Side-chain swaps in an antibody Fv against a Pseudomonas DUF1700 protein

The target is a DUF1700 domain-containing protein from Pseudomonas.

Target sequence (residues cited without a prefix): MNRIEFLKELSSSLTELPAAERADIMEDFEEHFANGKVEGKTEEEISKALGKPQQIGKDLSANYHIEKAETTVSTGNI

Starting Fv (heavy chain H:, light chain L:, each numbered sequentially): VH: QVQLKQSDAELVKPGASVKISCKASGYDSSLNQTHWVKQKPEQGLDWIGYIMAKYNFAKYNEKFKDKVTLTADKSSSTASMHLNSLTSEDSAVYFCKRDDEDTEYWGQGTTLTVSS VL: DILMTQSHKFMSTSVGDRVSITCKASQDVGDDLAWYQQKPGRSPKVLIYSASKRATGVPDRFTGSGSGTDFTLTISNVQSEDLTDYFCQQDEETPYTFGVGTKLELK

The predicted pose of the binder on its target:
């Protein structure tokens, strides 16, 4: 999987997040690809090491919803 | 090349807690996942979960959710697995794993023995 | 959870033979299957990822095939060092799951 394919699948798996949060995550992964290429890795090697973009996006989206709910409960208890 | 060094074997009593560490050397990234795997003698492998240090985010196999807590320290390139309320069922070899290039790197394994 | 079934816990072979180890998933996992070798007292070593791609440094005698639910690891020209344990694992969806393994033994 090349960089463009990876980032497209990751972005499509983050659509439940607010646009700003999704943009921050996408910037982190774009920087990671840029750094890996400076170190002489191919895009396919970088993608393999990161794992599956659809699963990453699903997991990060679920974590965001969990953290949001926990924050709301903590605020309500104060 | 990434190399993973795990902490030494542990002999502990039932009810105790233990921390198993996994230090990465060579190339390392906080976006890469560190996976944890349990292997009991004469049994298959169980996937425990993974941690992504960048987001301080762990995904768990539901079967281990109440037993295991995964943590990571970006500055030391060290991931840790905390096991609580140990029983004889927790006696196993535990591995950490990371993908790199067209292969995978595994730690050497940490043997945990829970004995009265 | 996706159940990974390796129907033979043990298989007997001779050096120089061709042997095939099978793995069946309880549901479609596409190509999201890996094969591992494990020698006694050692950590697992990936042989095949994405059903058919050889990992770096793995000899050409190891071949992965199949997709969906039925997968095969084929070892041609079996060497004495190949007489050990082999596991399949799916990475299509969490929790990732392993077969119980197949031990390849000298006939």
């Amino acid at each position: 999987m090349n960089r463009i394919e990876f980032l497209k699948e990751l972005s499509s798996s983050l659509t439940e997040l607010p646009a700003a949060e999704r943009a921050d995550i996408m910037e982190d992964f774009e920087e990671h690809f840029a750094n890996g290429k400076v170190e002489g890795k191919t895009e396919e090697e970088i993608s393999k090491a990161l794992g599956k973009p659809q699963q990453i996006g699903k997991d990060l989206s679920a974590n965001y919803h969990i953290e949001k709910a926990e924050t709301t409960v903590s605020t309500g208890n104060i | 090349q990434v190399q993973l060094k795990q902490s030494d074997a542990e002999l502990v009593k039932p009810g105790a807690s233990v921390k198993i560490s996994c230090k990465a050397s060579g190339y390392d990234s906080s976006l890469n996942q560190t996976h944890w795997v349990k292997q009991k003698p004469e049994q298959g492998l169980d996937w425990i979960g993974y941690i992504m240090a960048k987001y301080n985010f762990a995904k768990y196999n539901e079967k281990f959710k109440d037993k295991v807590t995964l943590t990571a320290d970006k500055s030391s390139s060290t991931a840790s697995m905390h096991l609580n309320s140990l029983t004889s069922e927790d006696s196993a070899v535990y591995f950490c794993k990371r993908d790199d290039e067209d292969t995978e790197y595994w730690g050497q394994g940490t043997t945990l023995t829970v004995s009265s | 959870d996706i159940l990974m079934t390796q129907s033979h816990k043990f298989m007997s072979t001779s050096v120089g033979d061709r042997v095939s180890i099978t793995c069946k998933a309880s549901q479609d996992v596409g190509d999201d299957l890996a094969w591992y070798q494990q020698k006694p007292g050692r950590s697992p070593k990936v042989l095949i990822y994405s059903a058919s791609k050889r990992a770096t440094g793995v000899p050409d005698r190891f071949t992965g095939s199949g997709s969906g639910t039925d997968f095969t690891l084929t070892i041609s020209n079996v060497q004495s060092e190949d007489l050990t344990d082999y596991f399949c694992q799916q990475d299509e969806e969490t929790p990732y799951t392993f077969g119980v393994g197949t031990k390849l033994e000298l006939k």

Every structure and binding outcome described here is computed, not measured.

H:N32 rests against the target's A49, and H:F57 lies on D59, L60 and N63. What does H:N32H+H:F57V do?

The pair is expected to help, and this design becomes the reference, the best so far, on which further swaps are made and judged. The histidine reaches the target's H32 and L50 as well as A49, while the smaller valine keeps the neighbors of the phenylalanine. Broader packing by the histidine may outweigh a lost salt bridge from H:D100 to K41, but neither swap can be credited alone.

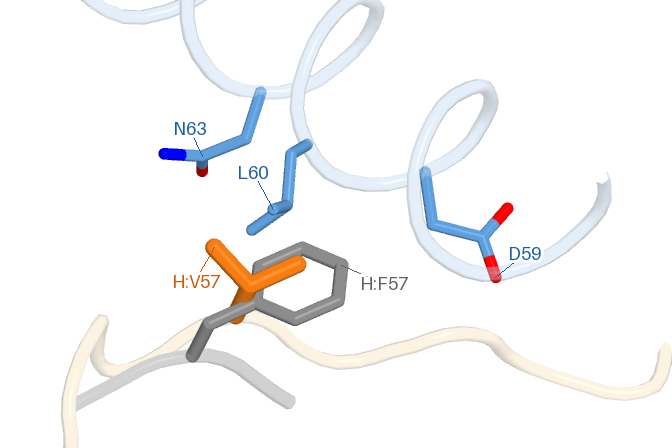
H:F57V beside D59, L60 and N63, with the old side chain gray, the new one orange and target residues blue. Dashes in these pictures mark polar contacts in a single prediction; the discussion ignores those that don't recur across predictions.

H:Y55 sits against I25, F29 and L60 and hydrogen-bonds to D28. How does H:Y55Q fare?

It is disfavored by the calculation and is dropped. Glutamine retains only the contact with L60. The likely reason is that this hydrophobic patch needs a broad ring to cover it, and tyrosine supplies one while also placing a hydroxyl by D28.

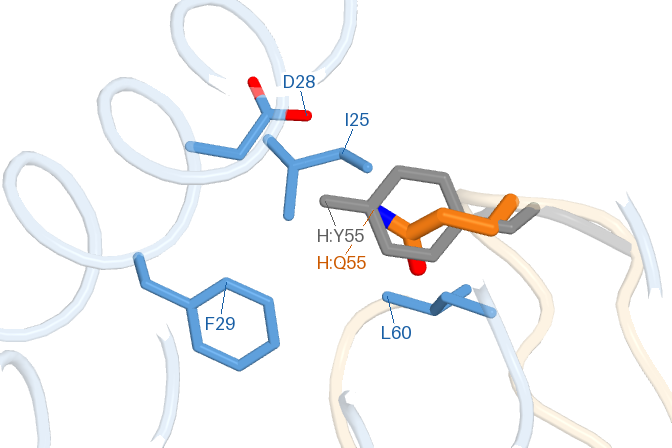
H:Y55Q with target residues I25, D28, F29 and L60.

H:S29 hydrogen-bonds to the target's H32, and L:D91 just grazes K52. What follows from H:S29L+L:D91Q?

The design is predicted to be harmless but no better, so the reference stands. Leucine finds no lasting partner, and glutamine stays at the fringe of K52. The serine's hydrogen bond appears dispensable.

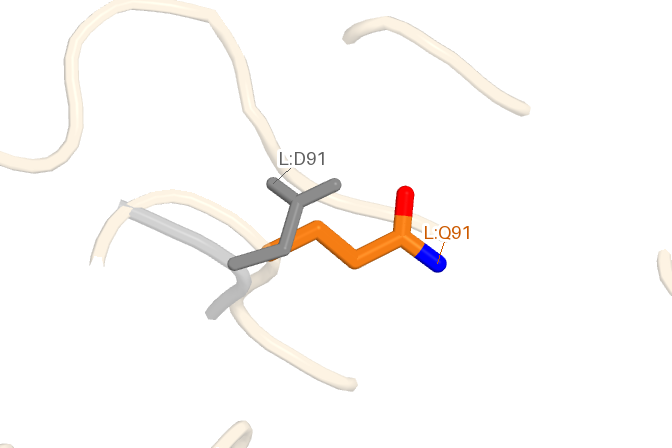
L:D91Q, with no target residue near enough to draw.

H:Y50 leans on D59 and hydrogen-bonds to it, while L:D91 is still at the edge of K52. What is expected of H:Y50E+L:D91H?

The predicted effect is negative, and both swaps are discarded. Glutamate puts a negative charge beside the acidic D59, whereas histidine hardly engages K52. Repulsion is the plausible cause, although H:Y55 also slips off F29 and the swaps are not separated.

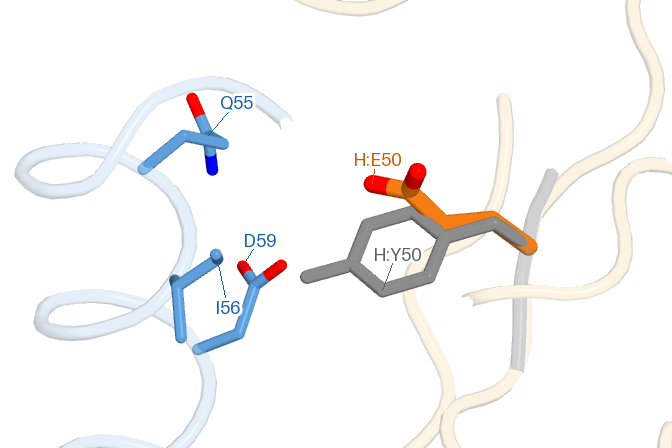
H:Y50E near target residues Q55, I56 and D59.

H:E101, in the third heavy-chain binding loop, lies against E45. How does the calculation treat H:E101Y?

The swap is favored, and it joins the reference. Tyrosine spreads across K41, E45, I46 and A49. As the only change, it earns the credit, probably for two reasons: it removes an acid from beside another acid, and its ring can cover both nonpolar residues and the carbon stems of charged ones.

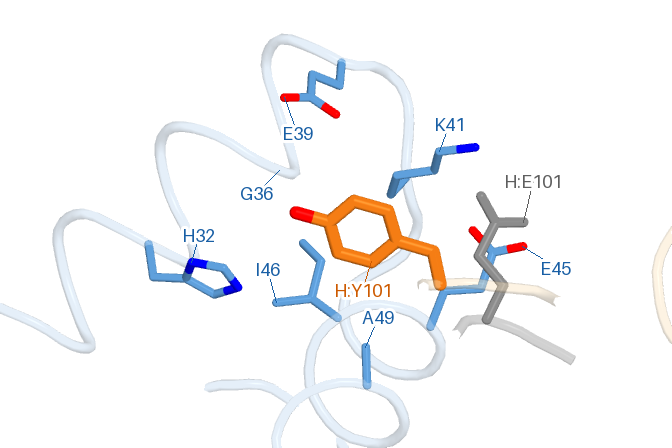
H:E101Y among target residues including K41, E45, I46 and A49.

H:Y101 now covers K41, E45, I46 and A49, while H:E104 has no stable partner on the target. What about H:Y101L+H:E104I?

This design is expected to hurt and is set aside. Leucine touches K41 and E45 but misses I46 and A49, and isoleucine remains out of contact. Hydrophobicity alone seems insufficient at H:101, where the reach of a ring may matter.

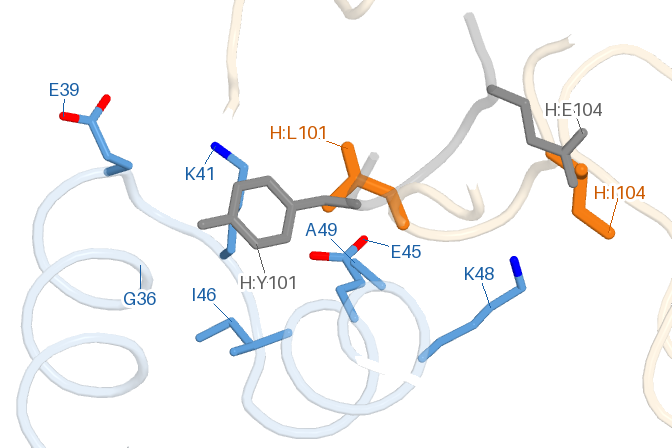
H:Y101L+H:E104I with target residues including K41, E45, I46 and A49.

H:Y55 spans I25, D28, F29 and L60, and H:T103 makes no persistent contact. Where does H:Y55T+H:T103S lead?

It is predicted to be harmful, leaving the reference unchanged. Threonine reaches only L60, and serine gains no partner. The echo of the glutamine result suggests that uncovering I25 and F29 and giving up the bond to D28 is the main cost.

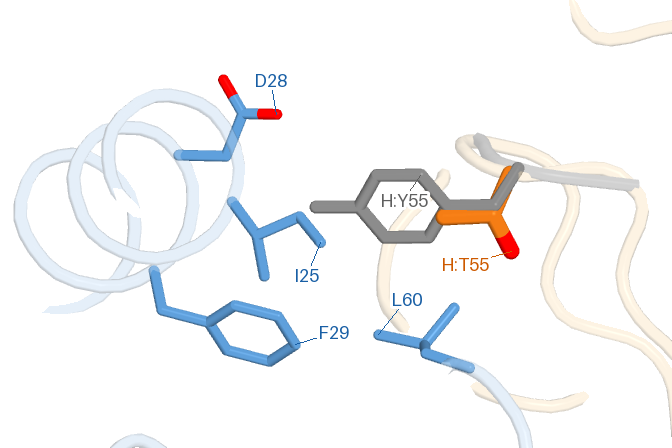
H:Y55T beside target residues I25, D28, F29 and L60.

H:Y50 hydrogen-bonds to D59, and H:Y55 to D28 from its seat on I25, F29 and L60. What happens with H:Y50E+H:Y55R?

The calculation disfavors the pair, so it is not kept. Arginine forms salt bridges with E21, D24 and D28, bonds to the D24 backbone and still touches I25 and L60, but it leaves F29. Glutamate again confronts D59. The new salt bridges apparently cannot repay that repulsion and the missing ring, though arginine's own effect is unresolved.

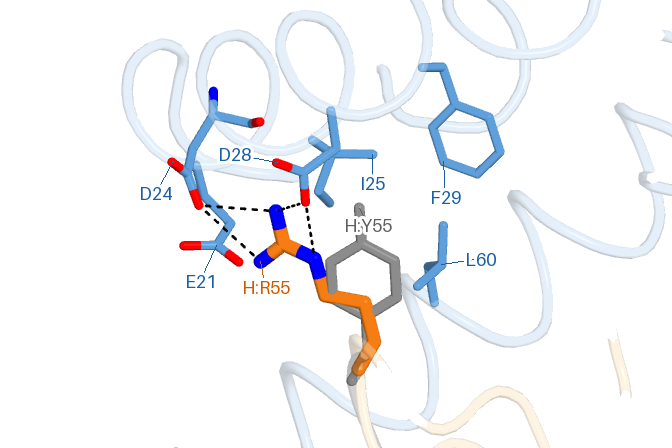
H:Y55R with target residues E21, D24, I25, D28, F29 and L60.

L:D32 forms a salt bridge with K52. Does L:D32N change the prediction?

The predicted effect is neutral, and the reference keeps its aspartate. Asparagine hydrogen-bonds to K52 instead. The bridge from L:E92 to K52 also disappears, while backbone hydrogen bonds link H:D100 and H:T103 with K48. A polar partner for K52 may be enough, or these shifts may cancel.

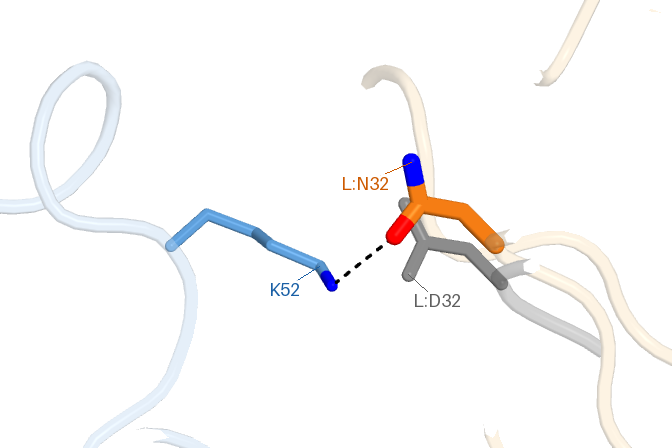
L:D32N next to the target's K52.

H:S29 has its hydrogen bond to the target's H32, and L:S50 only brushes K48. How does H:S29I+L:S50N compare?

It is expected neither to help nor to hurt, and is not adopted. Isoleucine settles on no target residue, and asparagine is as peripheral to K48 as serine was. As with leucine, extra hydrophobic bulk at H:29 seems to have nothing to rest on.

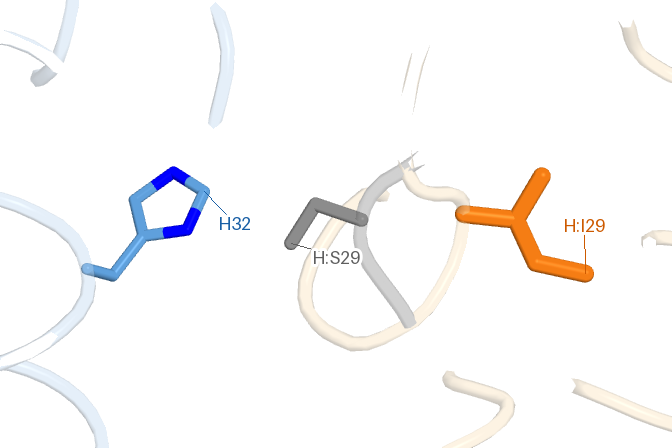
H:S29I near the target's H32.

H:Y50 bonds to D59, while L:Y96 skims K52 and Q55. What comes of H:Y50Q+L:Y96Q?

The swaps are predicted to be harmless, without displacing the reference. H:Q50 makes only faint contact with D59, L:Q96 loses touch with the target, and H:K59 gains bonds to Q55 and D59. Since a neutral amide is tolerated here, the trouble with glutamate at H:50 is probably its charge more than the loss of tyrosine.

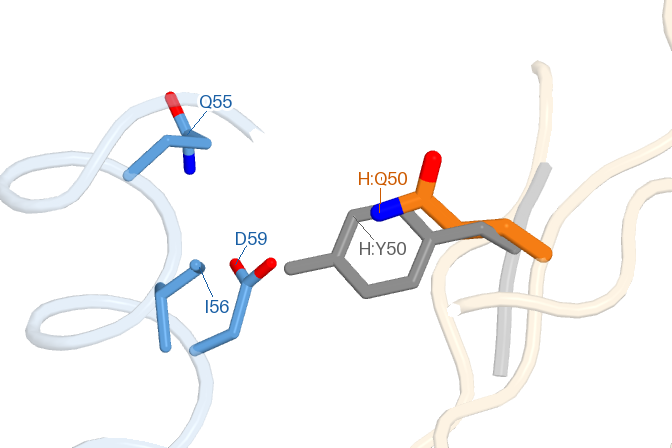
H:Y50Q with target residues Q55, I56 and D59.

The framework residue L:Y49 lies along K48, and L:D91 scarcely meets K52. What is the effect of L:Y49W+L:D91N?

The calculation has no clear preference, so the reference holds. Tryptophan extends to E45 while keeping K48, and asparagine remains marginal. Added contact here need not improve predicted binding, perhaps because H:S29 and H:L31 lose contacts at the same time.

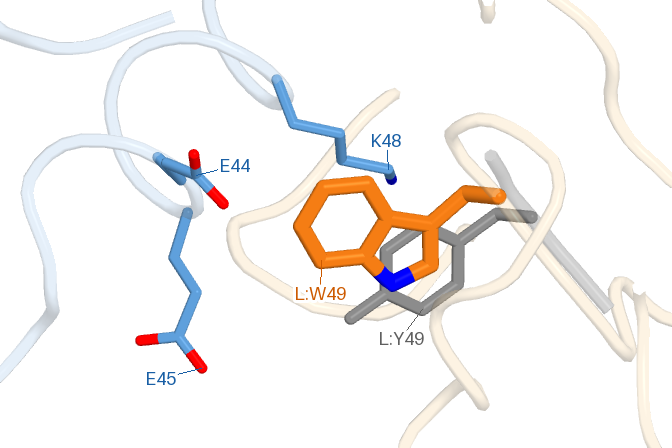
L:Y49W beside target residues E44, E45 and K48.

H:D102 makes a salt bridge with K41 and also sits near the acidic E45. How does H:D102S turn out?

Predicted binding is about the same, and the swap is left out. Serine hydrogen-bonds to E45. An attraction and a repulsion vanish together, which plausibly makes for an even trade.

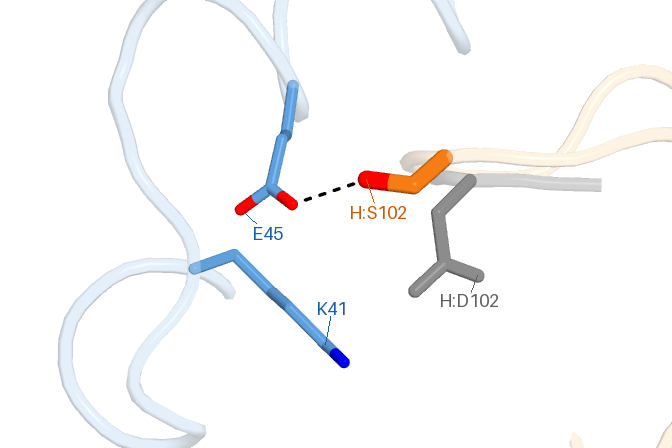
H:D102S with target residues K41 and E45.

H:S29 bonds to the target's H32, and H:M52 rests on I56. What does the calculation make of H:S29N+H:M52I?

The design is predicted to be helpful and becomes the reference. Asparagine only grazes the target's H32, and isoleucine stays on I56, so the direct contacts do not explain the gain. Nearby, H:Y50 settles against D59 and H:K59 against Q55. The stiffer, branched isoleucine might organize this region, but the contributions cannot be separated.

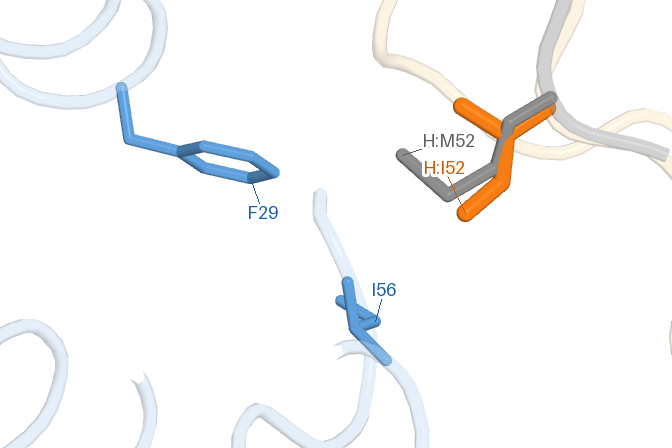
H:M52I near target residues F29 and I56.

In this reference, L:Y49 lies on K48 and L:D91 forms a salt bridge with the same lysine. What results from L:Y49H+L:D91T?

The predicted effect is neutral, and neither swap is retained. Histidine stays against K48, while threonine gives up the bridge and lightly brushes K52. That salt bridge therefore seems to contribute little.

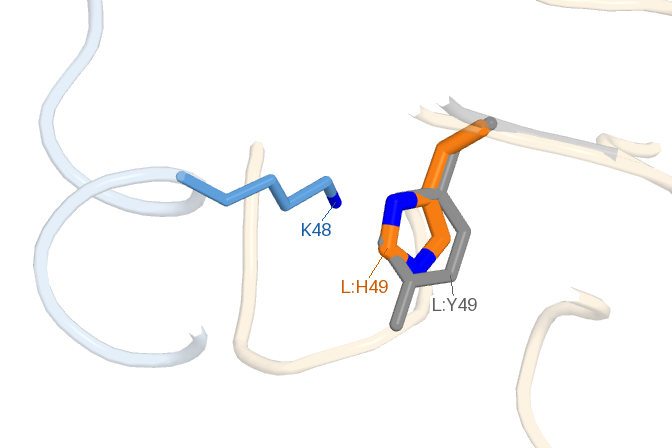
L:Y49H beside the target's K48.

L:Y49 contacts K48, and L:T94 contacts Q55. How does L:Y49N+L:T94R perform?

The pair is expected to hurt, so the reference is unchanged. Asparagine loses the target, while arginine keeps Q55 and adds a salt bridge to D59. Meanwhile packing is lost between H:Y50 and D59, H:I52 and I56, and H:K59 and Q55. The long arginine may disturb the heavy chain's fit on this helix, though uncovering K48 could also contribute.

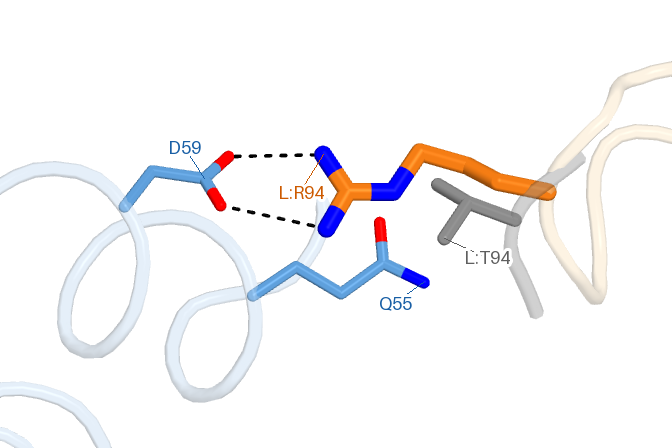
L:T94R with target residues Q55 and D59.

H:H32 touches A49 and hydrogen-bonds to the target's H32, while H:D102 lies against E45. What is predicted for H:H32F+H:D102T?

The design is neither favored nor disfavored, and is not carried forward. Phenylalanine contacts the target's H32, A49 and L50 without the hydrogen bond, and threonine meets E45 without a like charge. Ring packing may be what counts at H:32, although a loss at one site could mask a gain at the other.

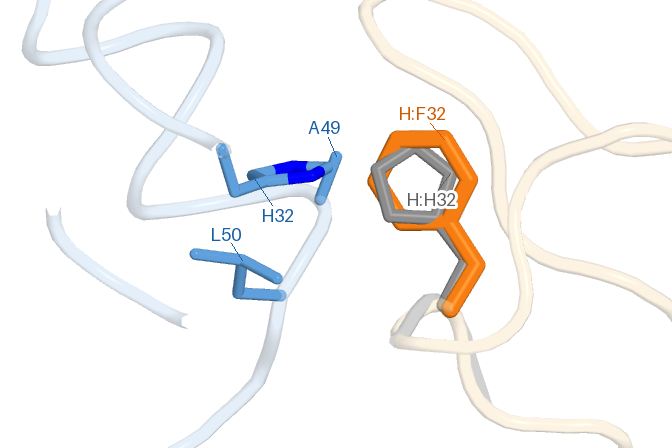
H:H32F among target residues H32, A49 and L50.

H:Y101 covers K41, I46 and A49, and L:Y49 rests on K48. What does H:Y101F+L:Y49R bring?

It is predicted to be harmless, and the reference stays. Phenylalanine keeps the tyrosine's partners and also meets the target's H32 and E45, while arginine hardly reaches K48. This suggests that H:101 needs its ring more than its hydroxyl, and that close packing by L:49 is optional.

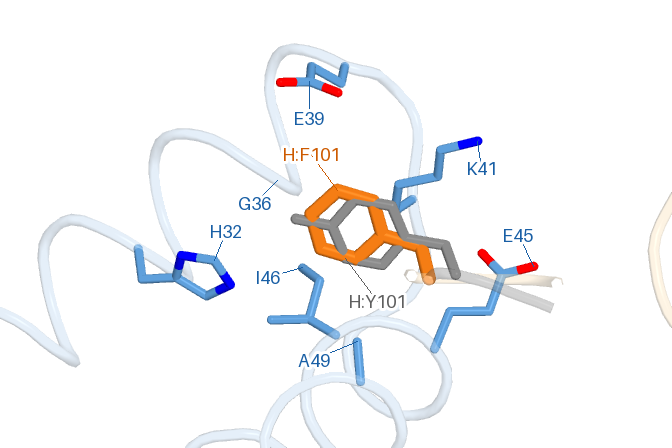
H:Y101F with target residues including H32, K41, E45, I46 and A49.

The best design overall carries H:S29N+H:N32H+H:M52I+H:F57V+H:E101Y. The calculation favors it over the start by a large margin and models its interface with confidence.

Its sequence is: VH: QVQLKQSDAELVKPGASVKISCKASGYDNSLHQTHWVKQKPEQGLDWIGYIIAKYNVAKYNEKFKDKVTLTADKSSSTASMHLNSLTSEDSAVYFCKRDDYDTEYWGQGTTLTVSS VL: DILMTQSHKFMSTSVGDRVSITCKASQDVGDDLAWYQQKPGRSPKVLIYSASKRATGVPDRFTGSGSGTDFTLTISNVQSEDLTDYFCQQDEETPYTFGVGTKLELK

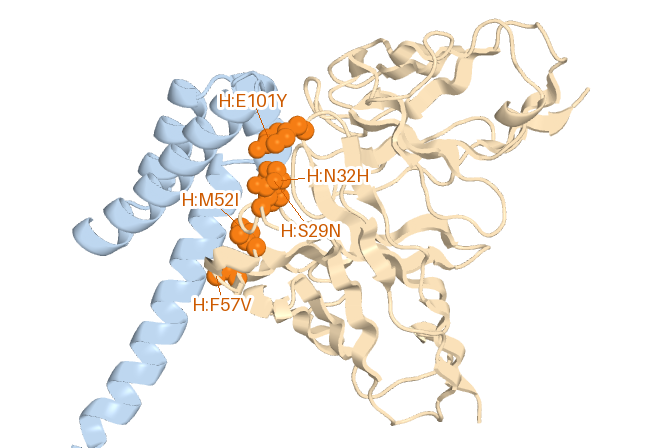
The final complex, with the target pale blue, the binder pale orange and side chains that differ from the start as orange spheres.

Against this target, the predictions favor aromatic side chains at two heavy-chain positions. At H:55, tyrosine covers I25, F29 and L60 and bonds to D28, and every design replacing it is disfavored. At H:101, tyrosine or phenylalanine covers K41, I46 and A49. Supporting these, on the evidence of paired swaps only, are a ring at H:32 against the target's H32 and A49, isoleucine at H:52 on I56, and valine at H:57 by L60. The light chain meets K48 and K52 with acidic residues and a tyrosine, but tolerates several alternatives there.

The predictions argue against an acid at H:50 facing D59 or at H:101 facing E45, against shrinking either key ring to a smaller nonaromatic side chain, and against combining asparagine at L:49 with arginine at L:94. On the whole they favor well-covered nonpolar patches over additional salt bridges.